# Fitting a nanobody to a ribbon-helix-helix protein

How can a binder grip a patch that mixes charged side chains, small hydrophobic surfaces and exposed backbone? That is the problem posed by a helix end and its adjoining loop in the target, a ribbon-helix-helix domain-containing protein from Alphaproteobacteria.

Target sequence: MTGTIVKRSIEIAGHRTSISLEDAFWAALKDIAAIEGKTLRALIAEIDSSRGGTNLSSAIRLRVLAHYRHP

Starting nanobody: QVQLQESGGGLVQPGGSLRLSCAASGSVADLDSTGWYRQPPGKQREWVATIFKDGRTLYADSVKGRFAISRDNAKNTVYLQMNDLKPEDTAVYYCNAIEGDSSSWGQGTQVTVSS

Modelled complex:
């Protein structure tokens, strides 16, 4: 297990978006999507739409943190 | 997209057991995850349990130790074994499957726990 940030590309609403996350956050995000009965793409699109001016990777980390603090 | 059909619901006394089945129209081994959800009367649908492609499982706190999710790849079916059932487990139970960019839901099966 490493804290290495990995850059990943995903398509949201027809546009490619880059996400830079540690593997642990990516894995946690996949778990959250499954728990919510959503595809990973759908969950990321929801986070993207509600983040305002916040960096997407940062918004994802905050969503993961919120889930595990108050599931 | 995969199609899902739940079965195995029914009326059971408190303390009893039921096994729910979620039959898939395609290979369950190819699904990223399959989960069970339930909607109690007058409440929102809530997550119950998930099994991932690699076999790892997760459970809601309310069912840990009483429910077990499993998968039979030969039968393309995911099961929910429900033991020590309580009146609060009364709900319509739904299965959901995630495969790539597709999320599919079954129609639901009723579980009623009552004296």
């Amino acid at each position: 297990m490493t804290g290495t940030i990995v850059k990943r590309s995903i398509e949201i609403a027809g546009h490619r978006t880059s996400i830079s996350l540690e593997d642990a956050f990516w894995a946690a995000l996949k778990d959250i999507a499954a728990i919510e009965g959503k595809t990973l793409r759908a969950l990321i699109a929801e986070i993207d739409s509600s983040r305002g001016g916040t960096n997407l990777s940062s918004a994802i980390r905050l969503r993961v943190l919120a889930h595990y603090r108050h599931p | 997209q995969v199609q899902l059909q739940e079965s195995g619901g029914g009326l059971v006394q408190p303390g009893g057991s039921l096994r729910l089945s979620c039959a898939a129209s395609g290979s369950v081994a190819d699904l990223d995850s399959t989960g069970w959800y339930r909607q109690p009367p007058g409440k929102q649908r809530e997550w119950v349990a998930t099994i991932f492609k690699d076999g790892r499982t997760l459970y809601a706190d309310s069912v840990k130790g009483r429910f077990a999710i499993s998968r039979d790849n030969a039968k393309n079916t995911v099961y929910l074994q429900m033991n020590d059932l309580k009146p609060e487990d009364t709900a319509v139970y739904y299965c959901n499957a995630i495969e790539g960019d597709s999320s599919s839901w079954g129609q639901g099966t009723q579980v009623t726990v009552s004296s």

Numbering is sequential along each chain rather than by an antibody scheme, and residues belong to the nanobody unless marked as the target's. All structures and binding outcomes here are computational estimates, and none has been measured.

In the starting model, Trp47, Phe52, Arg56 and Leu58 meet the target helix at Asp31, Ala34 and Ile35, while Tyr37 hydrogen-bonds to nearby target backbone. CDR3 covers the target loop from Gly37 to Thr39 and reaches target Arg41. Each mutant is made from and compared with the current lead, initially this design.

## Mutant 1

Problem: What follows from p.Val28Ile + p.Phe52Leu + p.Thr57Ile + p.Leu58Tyr?

Solution: Predicted binding is far weaker, and the mutant is dropped. In the current lead, CDR2 residues Phe52 and Leu58 together cover target Asp31, Ala34 and Ile35, while Val28 and Thr57 make no lasting contact. The first pair are the likelier culprits, but the mutant cannot be placed reliably.

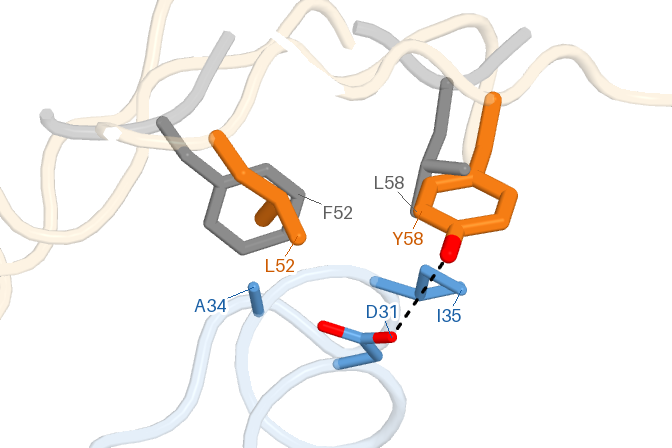
p.Phe52Leu + p.Leu58Tyr, with old side chains gray, new ones orange, and target Asp31, Ala34 and Ile35 blue. The close-ups each come from a single predicted structure, whose polar contacts are dashed; the text goes by what most predictions agree on, which may be fewer bonds.

## Mutant 2

Problem: How does p.Arg56His + p.Leu58Tyr + p.Ile98Glu + p.Ser103Arg fare?

Solution: The modelled interface deteriorates sharply, leaving no dependable pose, so the current lead stays. Histidine probably cannot maintain Arg56's salt bridge to target Asp31. Charges also arrive in CDR3, where Ile98 lies on the target loop and Ser103 hydrogen-bonds to it. These effects cannot be separated.

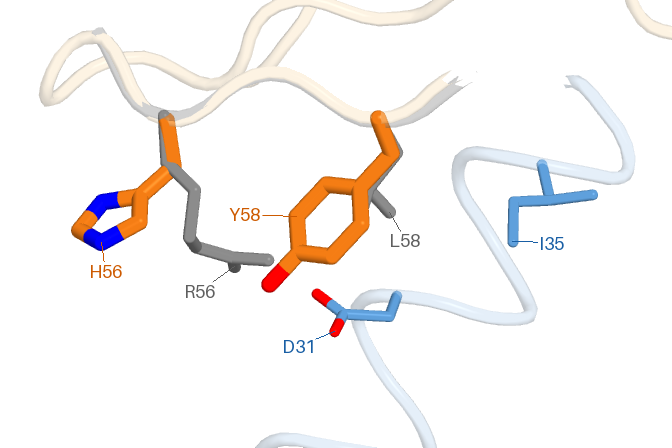
p.Leu58Tyr + p.Arg56His, overlaid on the current lead's pose, with target Asp31 and Ile35.

## Mutant 3

Problem: What does p.Ser33Phe + p.Phe52Leu + p.Asn96Tyr + p.Asp101Asn do?

Solution: It is predicted to be strongly deleterious and is discarded. Large rings replace Ser33, which grazes target Ala34, and Asn96, which rests on target Gly37. Position 101 loses the charge that pairs with target Arg41, and position 52 its ring. Without a trustworthy pose, crowding and lost attraction are both plausible.

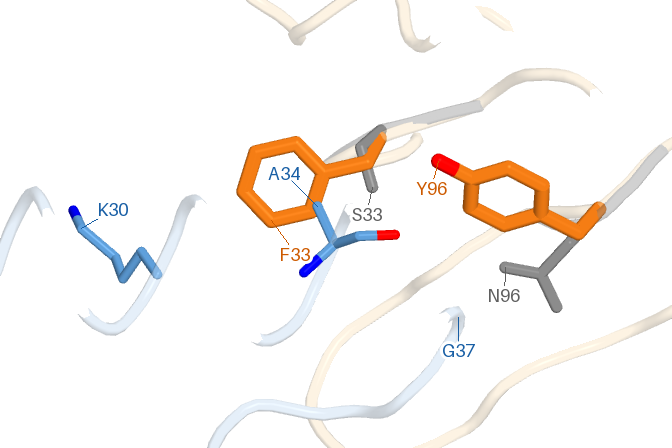
p.Ser33Phe + p.Asn96Tyr, overlaid on the current lead's pose, with target Lys30, Ala34 and Gly37.

## Mutant 4

Problem: What is the effect of p.Ser102Phe in CDR3?

Solution: The replacement is predicted to be neutral and is not kept. Serine and phenylalanine both only brush target Thr39, suggesting room here but little to grip.

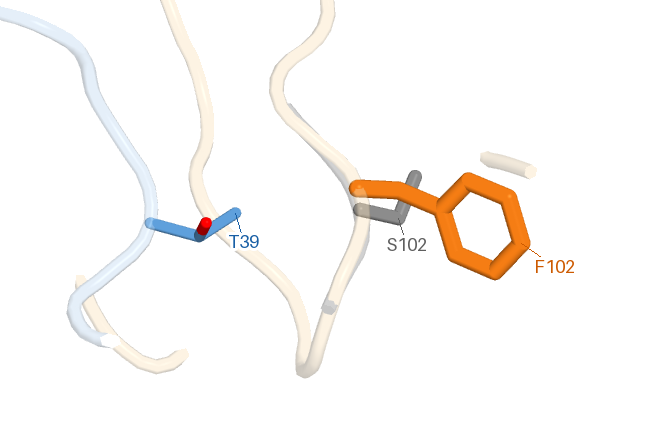
p.Ser102Phe beside target Thr39.

## Mutant 5

Problem: How does p.Ser103Tyr, one residue along, compare with the current lead?

Solution: Predicted binding is much weaker, so serine stays. Ser103 hydrogen-bonds to the backbone of target Gly37, whereas the mutant has no reliable placement. A bulky ring probably cannot fit so close to the loop.

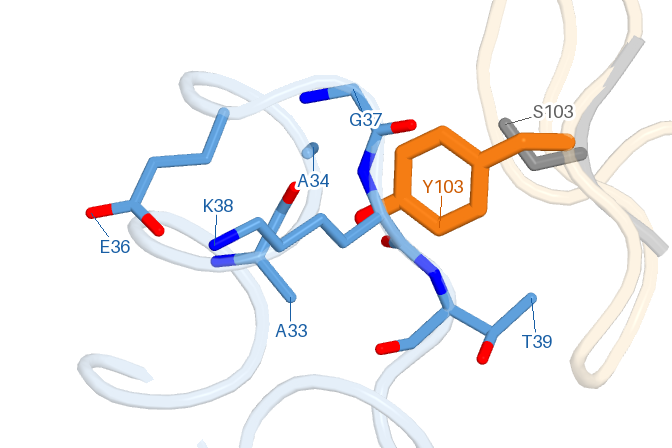
p.Ser103Tyr, overlaid on the current lead's pose, with target residues including Gly37, Lys38 and Thr39.

## Mutant 6

Problem: What happens when p.Phe52Tyr adds a hydroxyl in CDR2?

Solution: The modelled interface deteriorates, and phenylalanine is retained. Tyr52 still lies against target Asp31 and Ala34 and gains a hydrogen bond to that aspartate. However, Tyr37 trades its contacts with target Ile35 for packing on target Gly37, which Ile98 leaves. The new bond may not repay the cost of stripping water from the hydroxyl.

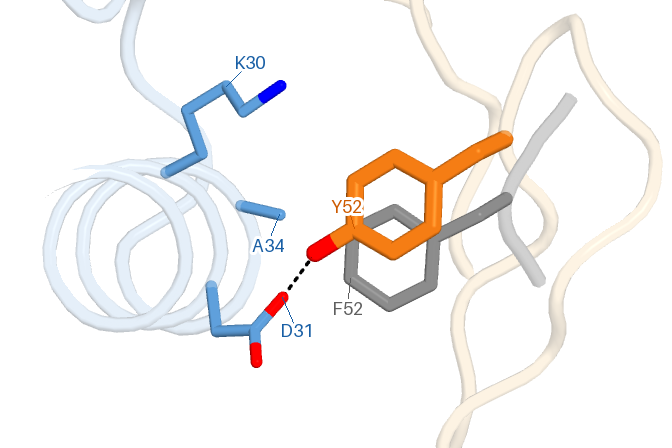
p.Phe52Tyr with target Lys30, Asp31 and Ala34.

## Mutant 7

Problem: What comes of p.Ser33Val + p.Arg56Lys + p.Ser102Asn + p.Ser103Phe?

Solution: Predicted binding is far weaker, with no credible pose, and nothing carries forward. Phenylalanine cannot reproduce serine's side-chain hydrogen bonding near target Gly37, and its bulk recalls mutant 5. Lysine preserves the charge facing target Asp31 but changes its reach, so it may also contribute.

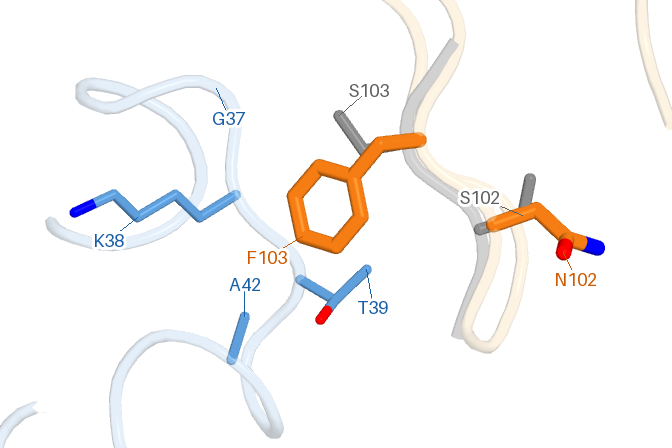
p.Ser103Phe + p.Ser102Asn, overlaid on the current lead's pose, with target Gly37, Lys38, Thr39 and Ala42.

## Mutant 8

Problem: How does p.Val28Ile + p.Thr57Ile + p.Glu99Arg + p.Ser102Thr perform?

Solution: Predicted binding is essentially unchanged, and the current lead stands. Positions 28, 57 and 99 make no persistent target contact before or after, and position 102 still skims target Thr39. This supports the suspicion that mutant 1 suffers at position 52 or 58.

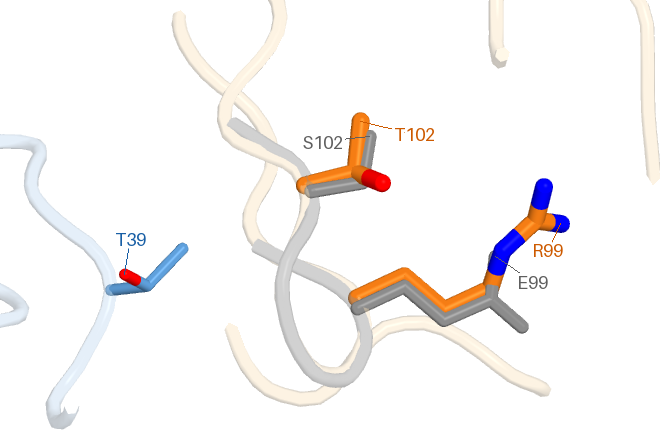
p.Ser102Thr + p.Glu99Arg with target Thr39.

## Mutant 9

Problem: What does p.Asn96Thr do in CDR3?

Solution: It is predicted to be deleterious and is set aside. Asn96 rests on target Gly37, but the shorter, branched threonine makes no lasting contact. Ile98 also loses its packing on target Gly37 and Lys38, and Ser103 its hydrogen bond, suggesting that asparagine helps seat CDR3.

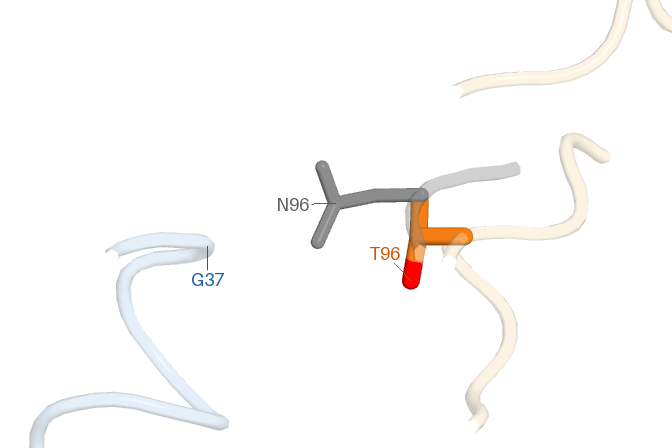
p.Asn96Thr beside target Gly37.

## Mutant 10

Problem: What follows from p.Thr50Met + p.Asn96Asp + p.Ser102Ile + p.Ser103Asn?

Solution: The modelled interface deteriorates severely, and the mutant is dropped. Aspartate puts a charge near the backbone of target Gly37, while methionine lengthens a side chain that only grazes target Ala34. With the pose uncertain, no single replacement can be blamed.

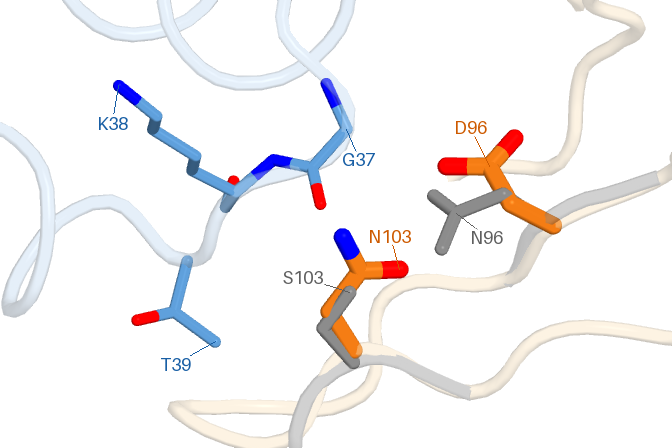
p.Ser103Asn + p.Asn96Asp, overlaid on the current lead's pose, with target Gly37, Lys38 and Thr39.

## Mutant 11

Problem: How does p.Ser33Gly + p.Leu58Phe + p.Asn96Tyr + p.Ile98Arg fare?

Solution: The combination is predicted to be highly deleterious and is not adopted. Three packing side chains grow: one against target Asp31 and Ile35, and two against the target loop. Crowding is a reasonable guess, though no reliable pose confirms it.

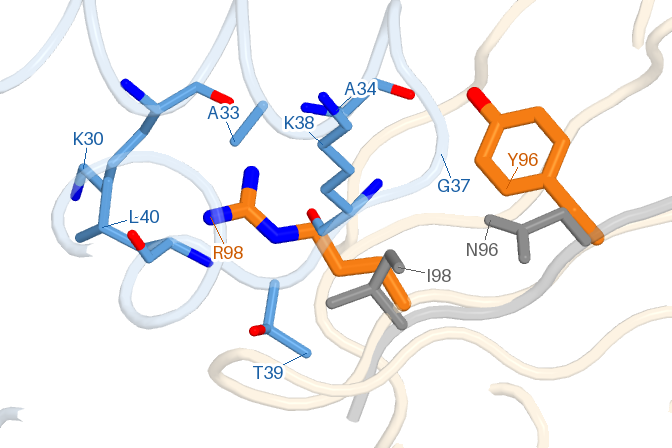
p.Ile98Arg + p.Asn96Tyr, overlaid on the current lead's pose, with target residues including Gly37, Lys38 and Thr39.

## Mutant 12

Problem: What is the effect of p.Asp101Phe in CDR3?

Solution: Predicted binding is much weaker, so aspartate stays. Phenylalanine still touches target Arg41 but cannot form the salt bridge. Tyr37 loses hydrogen bonds to the backbone of target Ile35 and Gly37, while Thr50 and Phe52 gain packing on the target helix. That packing apparently cannot replace the charge pair.

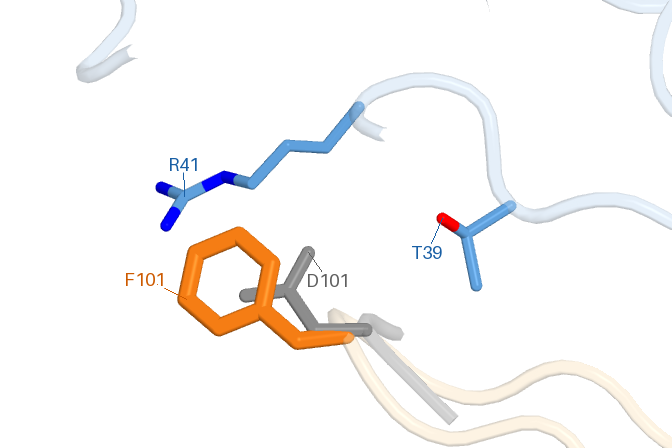
p.Asp101Phe with target Thr39 and Arg41.

## Mutant 13

Problem: What does p.Thr50Ile do in CDR2?

Solution: The modelled interface improves, and this mutant becomes the current lead. Threonine scarcely reaches target Ala34, whereas isoleucine sits against both target Ala34 and Ile35. Exchanging a hydroxyl for more hydrocarbon plausibly suits this nonpolar patch.

Tyr37 and Trp105 also gain packing on target Gly37. Tyr37 gives up the same contacts as in mutant 12, which points further to the salt bridge as that mutant's problem.

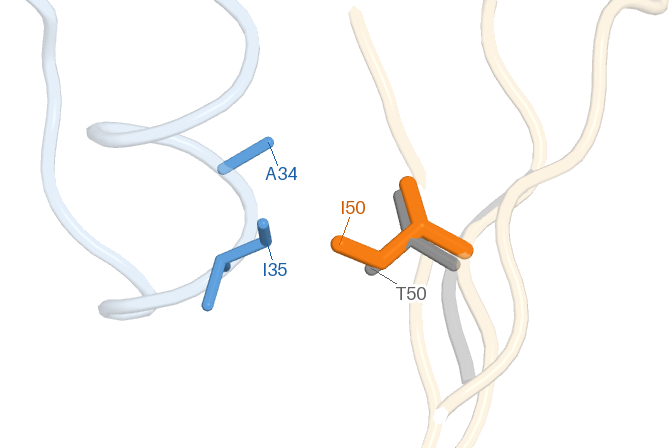
p.Thr50Ile with target Ala34 and Ile35.

## Mutant 14

Problem: With Ile50 in place, how does p.Ser33Asp in CDR1 perform?

Solution: It is predicted to be strongly deleterious and is discarded. Serine's faint contact with target Ala34 does not explain this, and the mutant has no dependable pose. Repulsion from target Asp31 or partial burial of the new charge is possible.

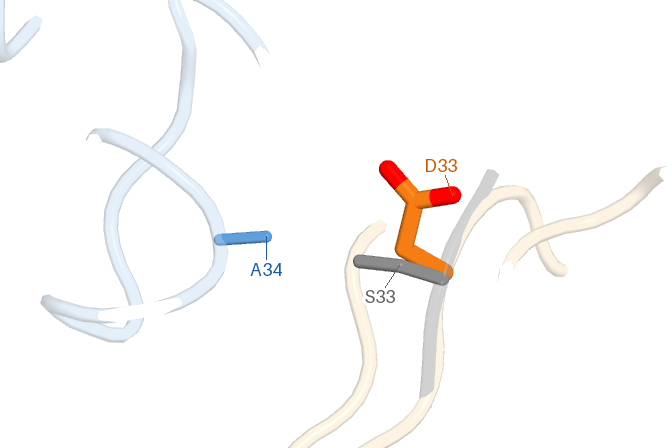
p.Ser33Asp, overlaid on the current lead's pose, beside target Ala34.

## Mutant 15

Problem: What comes of p.Ser33Glu + p.Ile50Leu + p.Asp101Glu + p.Ser102Asn?

Solution: Predicted binding is far weaker, with no settled pose, and the current lead stands. An acid at position 33 echoes mutant 14. Leucine may also fit target Ala34 and Ile35 differently, and the longer Glu101 may misalign the bridge to target Arg41.

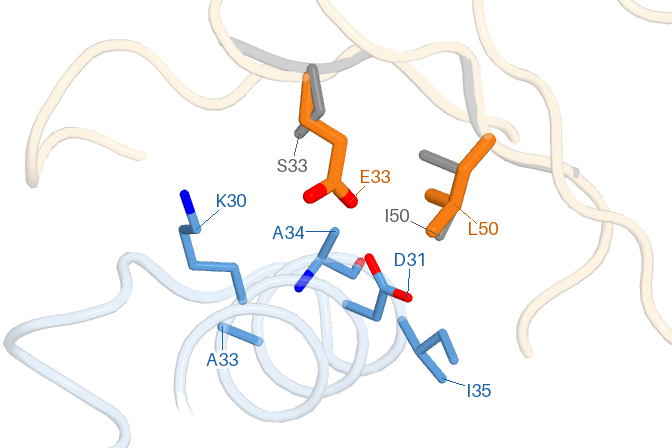
p.Ile50Leu + p.Ser33Glu, overlaid on the current lead's pose, with target residues including Asp31, Ala34 and Ile35.

## Mutant 16

Problem: What follows from p.Ser33Asn + p.Leu58Ile + p.Ile98Ala + p.Ser103Asn?

Solution: Predicted binding is stronger, and all four replacements are kept. Asn103 preserves the hydrogen bond to the backbone of target Gly37 and adds packing on target Thr39, the only loop residue that Ala98 still touches. Asn33 and Ile58 keep their predecessors' contacts. Shrinking position 98 may make room for Asn103, which also appears in mutant 10, but no replacement is isolated.

Elsewhere, target Lys30 now meets Phe52 and lies near the like-charged Arg56. Trp105 leaves target Gly37, and Asp101 loses its packing on target Arg41 but keeps the salt bridge.

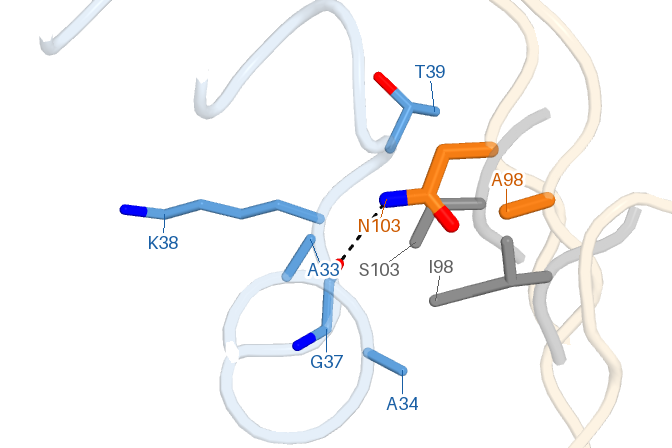
p.Ile98Ala + p.Ser103Asn with target residues including Gly37, Lys38 and Thr39.

## What this target wants from a binder

The best design by prediction is mutant 16, which differs from the start by p.Ser33Asn + p.Thr50Ile + p.Leu58Ile + p.Ile98Ala + p.Ser103Asn and has a confidently modelled interface.

Final sequence: QVQLQESGGGLVQPGGSLRLSCAASGSVADLDNTGWYRQPPGKQREWVAIIFKDGRTIYADSVKGRFAISRDNAKNTVYLQMNDLKPEDTAVYYCNAAEGDSNSWGQGTQVTVSS

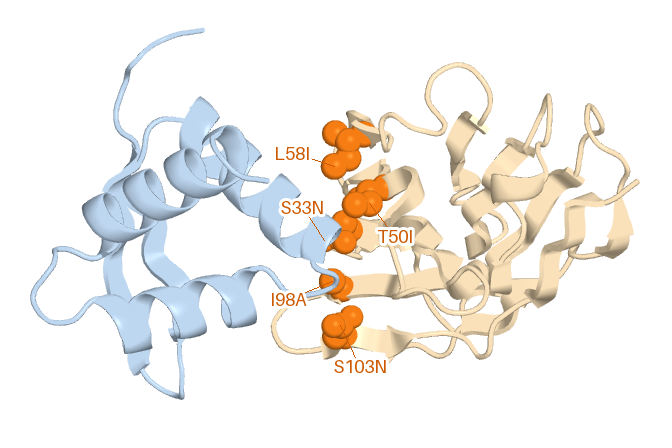
The whole final complex, with the target pale blue, the nanobody pale orange and side chains that differ from the start as orange spheres.

The predictions favor nonpolar cover over the target helix around Ala34 and Ile35, supplied by Trp47, Ile50, Phe52 and an aliphatic residue at 58. Only Ile50 shows a predicted benefit as a single replacement. Complementary charges flank the interface: Arg56 faces target Asp31, and Asp101, the better supported of the two, faces target Arg41.

For the exposed target backbone, the predictions favor hydrogen bonds from Tyr37 and a compact polar residue at 103, with asparagine retained at 96. Alanine is acceptable at 98, at least in the final combination, and position 102 is permissive. They disfavor a bulky ring at 103, an acid at 33, tyrosine at 52, threonine at 96 and loss of the negative charge at 101.